# A nanobody interface with ribosomal protein uL24

The target was uL24, a protein of the large ribosomal subunit. The site comprised a patch of its β-strands and the neighbouring loops.

Target sequence: MPVTKGDTVRVMRGEDKGKEGKVLRVFTKTGRVTVEGVNIVKRHRKARRAEEQSAIIEMPAPIHHSNVMLLDPKSGAPTRTRRRIDADGTKERISAKSGDAIPRNR

Starting nanobody: QLQLVESGGGLVQAGGSLRLSCTASGSIARWGWFRQGPGKEREFVAVIFIFSGTTYYVDSVKGRFTISRDNAKNTLYLQMNSLKSEDTAVYYCAAGRYDPDGYKYWGKGTRVTVSS

Co-folded model of the target and the binder:
Amino acid sequence: MPVTKGDTVRVMRGEDKGKEGKVLRVFTKTGRVTVEGVNIVKRHRKARRAEEQSAIIEMPAPIHHSNVMLLDPKSGAPTRTRRRIDADGTKERISAKSGDAIPRNR
Amino acid sequence: QLQLVESGGGLVQAGGSLRLSCTASGSIARWGWFRQGPGKEREFVAVIFIFSGTTYYVDSVKGRFTISRDNAKNTLYLQMNSLKSEDTAVYYCAAGRYDPDGYKYWGKGTRVTVSS
Repeated sequence: MPVTKGDTVRVMRGEDKGKEGKVLRVFTKTGRVTVEGVNIVKRHRKARRAEEQSAIIEMPAPIHHSNVMLLDPKSGAPTRTRRRIDADGTKERISAKSGDAIPRNR
Repeated sequence: QLQLVESGGGLVQAGGSLRLSCTASGSIARWGWFRQGPGKEREFVAVIFIFSGTTYYVDSVKGRFTISRDNAKNTLYLQMNSLKSEDTAVYYCAAGRYDPDGYKYWGKGTRVTVSS
């Protein structure tokens, strides 16, 4: 997956094109992600107990990772990434534009 | 046109603290700090992406520096704790708007000198 939980991404196509948000979840089997504020859907949450009330909640629905690009903190621009394995076995994400490692969130 | 004005630089002893401020005249999508040490290239220090609230730091300052902002005053801060001599640099406030990409707007810089 080119993006991980906590990354800031920009939506590159569709109705949400141009929106920026944080990756909340990554679904590696399907290549999908949820992004805060992106692809928001309304769902009924049924009451689980008699004294609870049903509610309509808004939540981001998954989108395929090909619809987003990572925002590189150093350049302030969307970038594709490639992997580099350092001598100690650490996997780094490298900006295709700059060749620099992308800082990790946290 | 977006204008950025830094303040808060100065002389401080190693182990000390300093808070930099940057006031902006308009809306911002990406807002951060870069620095340039003597004889070195300008380097990324920290950024906040405004819509996501996500912050990023260069590894050498993690745990010591904190980026934050005050929306009411349209002001960005960099709290610098446990300062080291290698933190000596001119610190630049930098910002990007929603279009185009990158950091198009730069302040003139504020000098931070960390002495032993």

All structures and binding outcomes described here were computed, and none was measured. Residues are numbered sequentially along each chain, without an antibody numbering scheme.

The starting nanobody was the first working design. Its F44, V47, F49 and Y56 gathered around target P73, while its R30 and D101 formed salt bridges with target E20 and R10, respectively.

## The CDR2 aromatics and CDR3

When Y56Q was put into the binder, predicted affinity fell sharply. The tyrosine had hydrogen-bonded to the backbone of target T8 and rested against target P73, P103, R104 and N105. The variant could not be placed reliably, perhaps because glutamine lacks a flat ring to lay against prolines.

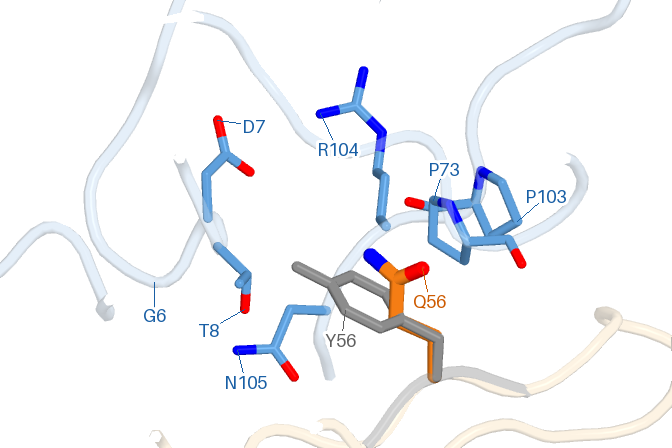
Y56Q overlaid on the earlier pose near target T8, P73 and P103, with the old side chain gray, the new one orange and target residues blue. Throughout, dashed lines are the polar contacts of just the one model drawn; the text follows the consensus of the predictions, so the two can differ.

Edited by D99G, the binder was predicted to bind more strongly. The aspartate had made no lasting contact, and the glycine only grazed target R10. Contacts explained little here, though glycine may have let CDR3 settle more comfortably. D99G entered the working design.

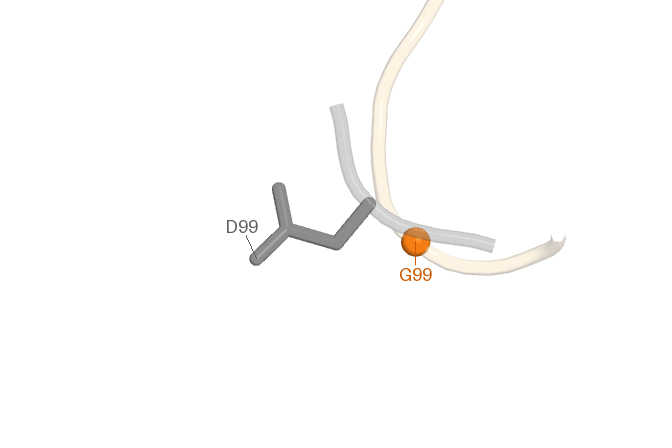
D99G, with no target residue near enough to be drawn.

The variant with F49Y and Y56R probably bound far less strongly, according to the prediction. Binder F49 had lain against target T8, L71 and P73, and binder Y56 against target P73, P103 and N105. No dependable pose remained. Either the added hydroxyl or the new charge could have disturbed this largely nonpolar packing.

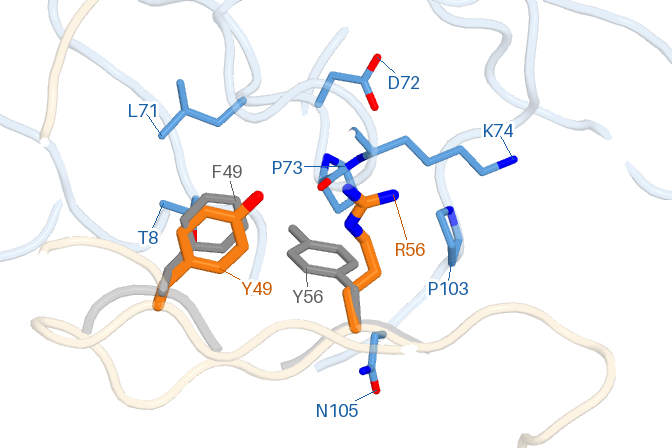
F49Y and Y56R overlaid on the earlier pose, with target T8, L71, P73 and P103.

## Polar contacts of CDR2 and CDR3

S52R and G102V, when placed in the working design, shifted modelled binding very unfavorably. Binder S52 had hydrogen-bonded to target T8 and leaned on target K22, while binder G102 had shared a backbone hydrogen bond with target G76. Both replacements added bulk that may not have fitted, but the new geometry was uncertain.

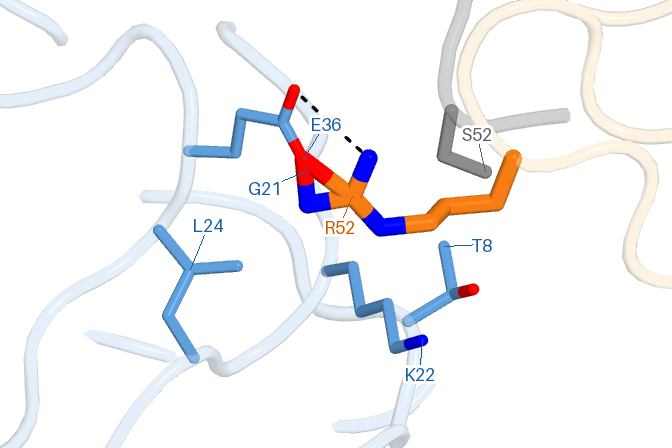
S52R beside target T8, K22 and E36.

Incorporating T54K greatly reduced predicted affinity. The threonine had only brushed target G6, T8 and K22, so there was little contact to lose. The variant had no reliable pose, but a long, positive side chain plausibly suited neither the space nor the nearby target K5, K22 and R106.

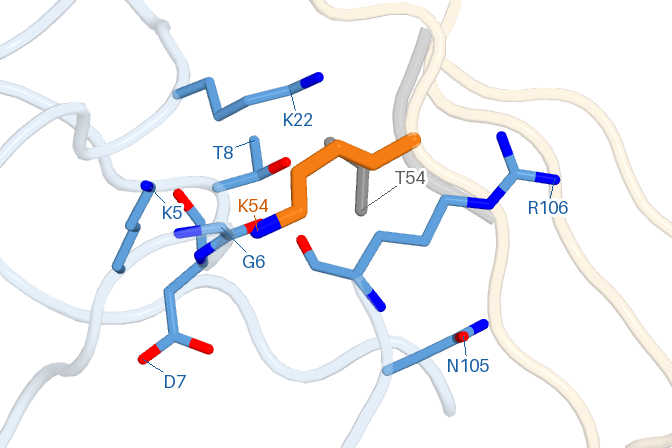
T54K overlaid on the earlier pose, among target K5, T8, K22 and R106.

With T54A and D101H, computed binding improved. Binder A54 lightly touched target T8 and N105. At binder position 101, the salt bridge to target R10 and packing against target A77 gave way to glancing contacts with target G76 and A77. Binder P100 came to rest on R10, while binder G102 lost its backbone hydrogen bond. These trades did not clearly explain the gain, and neither substitution could be credited alone. Both were carried forward.

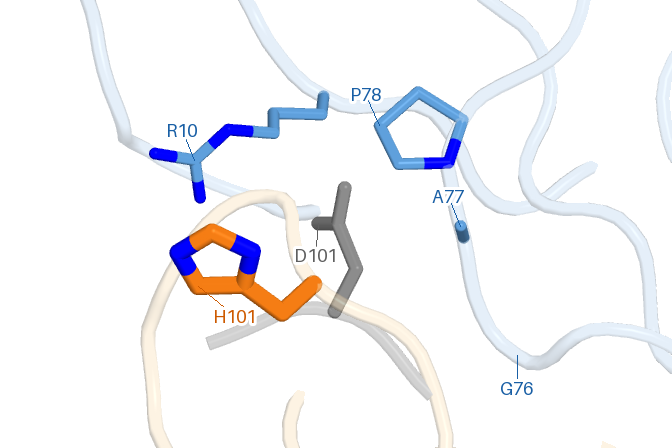
D101H beside target R10, G76, A77 and P78.

## The patch around target T8, L71 and P73

When F49L and A54V were put into the binder, predicted affinity dropped steeply. Binder F49 had spanned target T8, L71 and P73, whereas A54 had hardly met the target. The variant's placement was unresolved. Leucine is also hydrophobic, so the ring's shape may have mattered, although the branched valine could have contributed.

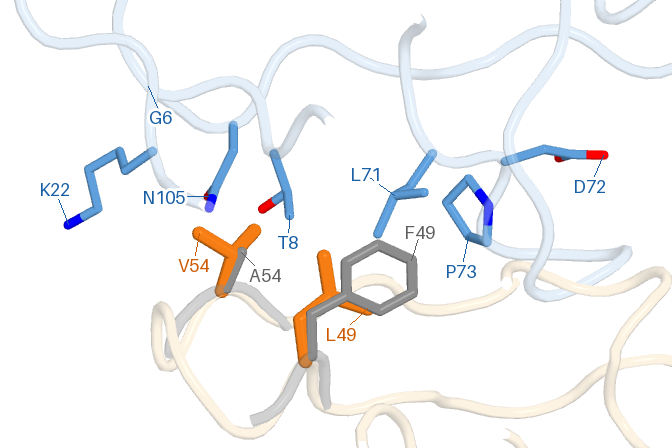
F49L and A54V overlaid on the earlier pose, with target T8, L71, P73 and N105.

Edited by F49S and S52N, the binder was expected to bind much less strongly, and no convincing pose emerged. Serine was probably too small to cover the patch beneath binder F49. Asparagine may also have been too long to reproduce the hydrogen bond from binder S52 to target T8.

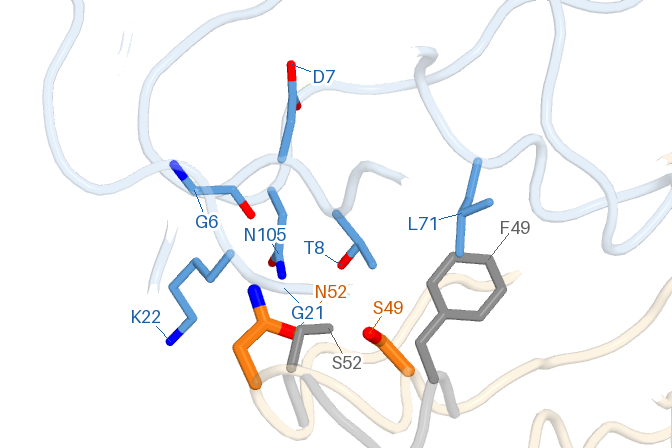
F49S and S52N overlaid on the earlier pose, with target T8, K22 and L71.

The variant with F49R and P100R was predicted to bind far less strongly. Binder F49 had covered its usual patch, and binder P100 had packed against target R10 and P78. The new contacts could not be assigned. One arginine presumably brought charge onto a largely nonpolar surface, and the other brought like charge near R10.

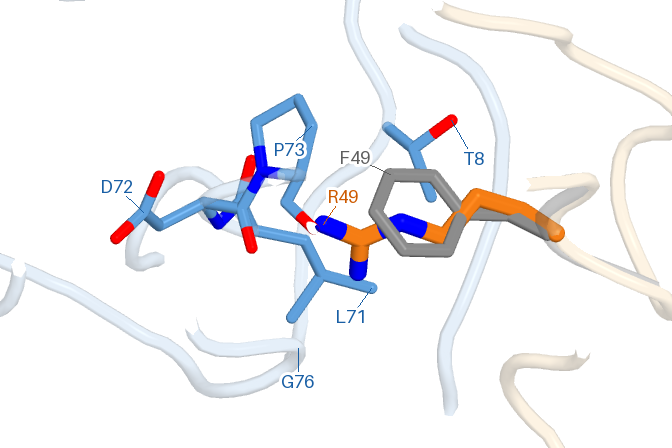
F49R overlaid on the earlier pose, facing target T8, L71 and P73.

## CDR1 and the CDR2 tip, opposite target E20

R30W and S52L, when placed in the working design, shifted predicted binding sharply for the worse. Binder R30, despite lying near the like charge of target R10, had formed a salt bridge with target E20 and a hydrogen bond to the backbone of target G76. Tryptophan could not supply that charge, nor leucine the hydrogen bond from binder S52 to target T8. Either loss might explain why the variant lacked a trustworthy pose.

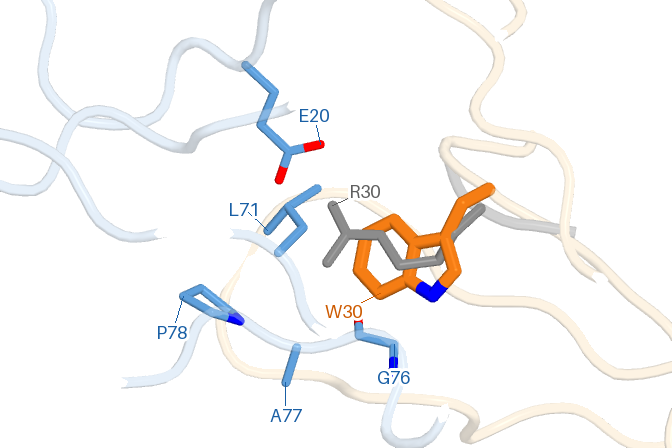
R30W overlaid on the earlier pose, near target E20, L71 and G76.

Incorporating R30S and S52G greatly reduced computed affinity and left the pose in doubt. The same arginine and hydroxyl were removed, this time in favor of small residues. Since both large and small replacements fared badly, lost polar contacts seemed a likelier cause than crowding alone, though the two positions were not separated.

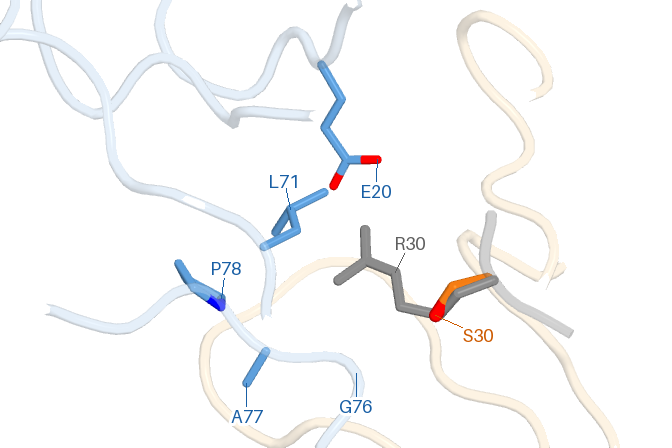
R30S near target E20, L71 and G76.

With F51G, modelled binding held about steady. The phenylalanine had rested on target E20, whereas the glycine skimmed target E20, G21 and E36. Binder Y98 picked up packing against E20, possibly in compensation, and binder P100 lost its packing against target R10. The working design kept F51.

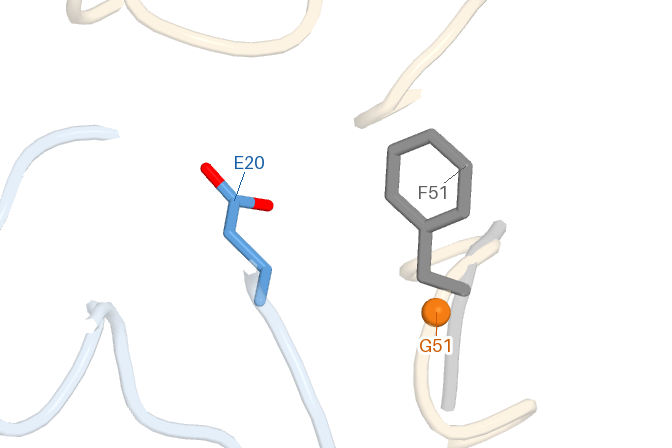
F51G beside target E20.

## The flanks of CDR2

When Y56T and G99T were put into the binder, predicted affinity fell a long way. Binder Y56 had contacted target P73, P103 and N105, and the backbone of binder G99 had by then formed a hydrogen bond with target R10. The variant could not be positioned with confidence. Loss of the ring fitted the Y56Q result, but threonine at 99 may also have strained CDR3.

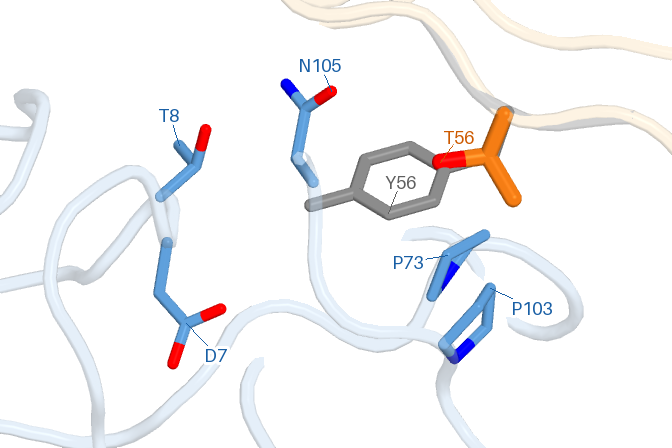
Y56T overlaid on the earlier pose, with target P73, P103 and N105.

Edited by V47Y and A54N, the binder was predicted to bind far more weakly. Binder V47 had sat against target P73, and binder A54 had just reached target T8 and N105. Both side chains grew, making crowding a plausible cause, although there was no secure pose to confirm it.

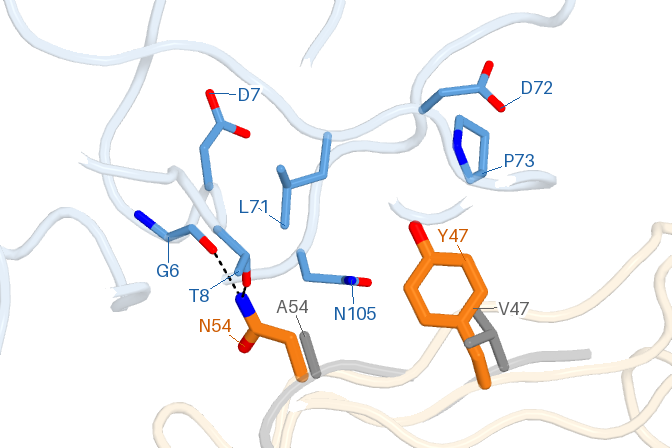
V47Y and A54N with target T8, L71, P73 and N105.

## The CDR loops along the target strands

The variant with A29D and F51G was expected to bind less strongly. Binder position 29 grazed target E20 both before and after, while position 51 lost steady contact with the target. Binder G99 and P100 also lost their contacts with target R10. Because F51G alone had been roughly neutral, the aspartate was the likelier cause, at least in this pairing, perhaps through repulsion from E20.

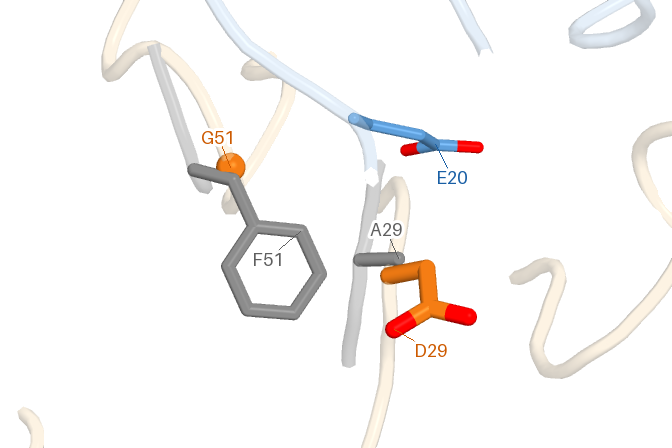
A29D and F51G beside target E20.

I28V and Y98Q, when placed in the working design, shifted predicted binding favorably. Binder position 28 made no persistent contact in either form. Binder Y98 had made none either, but Q98 lay against target K19. Farther along CDR3, P100 exchanged its packing against target R10 for a backbone hydrogen bond to it, and H101 hydrogen-bonded to R10 and packed against target A77. This suggested a better seated loop, though an indirect effect of I28V could not be excluded. Both substitutions were kept.

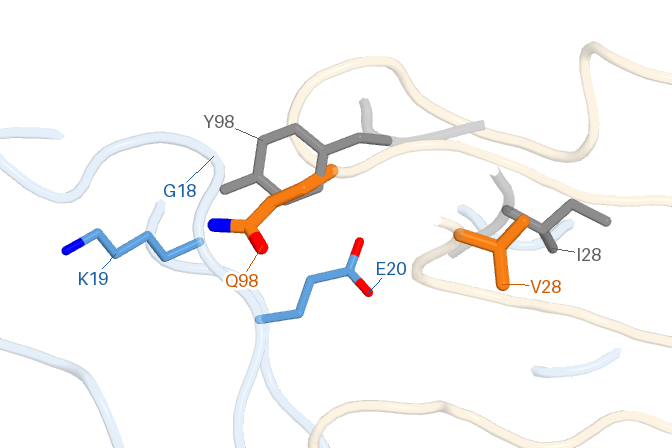
I28V and Y98Q with target G18, K19 and E20.

Incorporating F49Y and A54S sharply reduced predicted affinity. Binder Y49 still met target T8 and L71 but lost the phenylalanine's contact with target P73. Binder A54 had brushed target T8, and S54 added only faint contacts with target G6 and N105. Binder H101 also lost its hydrogen bond to target R10. Both designs containing F49Y had now fared badly, suggesting a poor fit for the hydroxyl, although it was never tested alone.

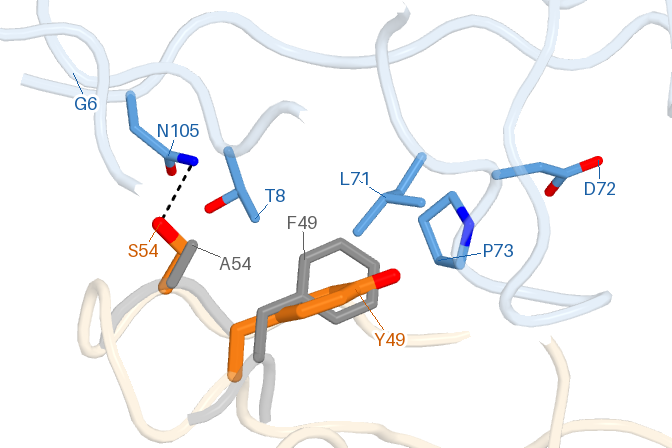
F49Y and A54S with target T8, L71, P73 and N105.

## What the target wants from a binder

The best design overall carried I28V, T54A, Y98Q, D99G and D101H. It was predicted to bind far better than the starting nanobody, and its interface was modelled with confidence.

Final sequence: QLQLVESGGGLVQAGGSLRLSCTASGSVARWGWFRQGPGKEREFVAVIFIFSGATYYVDSVKGRFTISRDNAKNTLYLQMNSLKSEDTAVYYCAAGRQGPHGYKYWGKGTRVTVSS

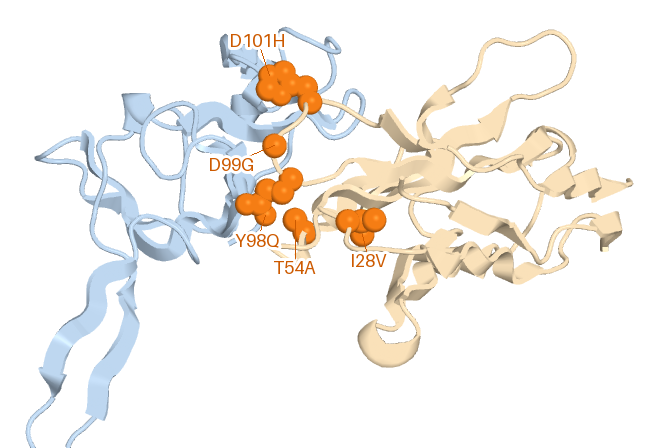
The whole final complex, with the target pale blue, the binder pale orange and side chains that differ from the start shown as orange spheres.

The predictions favored a hydrophobic, aromatic face around target L71, P73 and P103, supplied by binder F44, V47, F49 and Y56. The case for Y56 included a single substitution, while that for F49 rested on paired ones, all strongly unfavorable. Around this face, the favored designs kept a positive R30 for target E20 and a small hydroxyl-bearing S52 for target T8. The ring of binder F51 appeared dispensable.

In CDR3, the predictions favored glycine at 99 and a loop that hydrogen-bonded to target R10 through H101 and the backbones of G99 and P100, with no salt bridge required. Binder Q98 lay against target K19, while binder G102 and Y103 hydrogen-bonded to the target backbone at G76 and P73, respectively.

Alanine suited binder position 54, where lysine was strongly disfavored. The paired results also argued, less directly, against added bulk at binder positions 47, 52 and 102, polar or charged replacements for F49, and an acidic side chain next to target E20.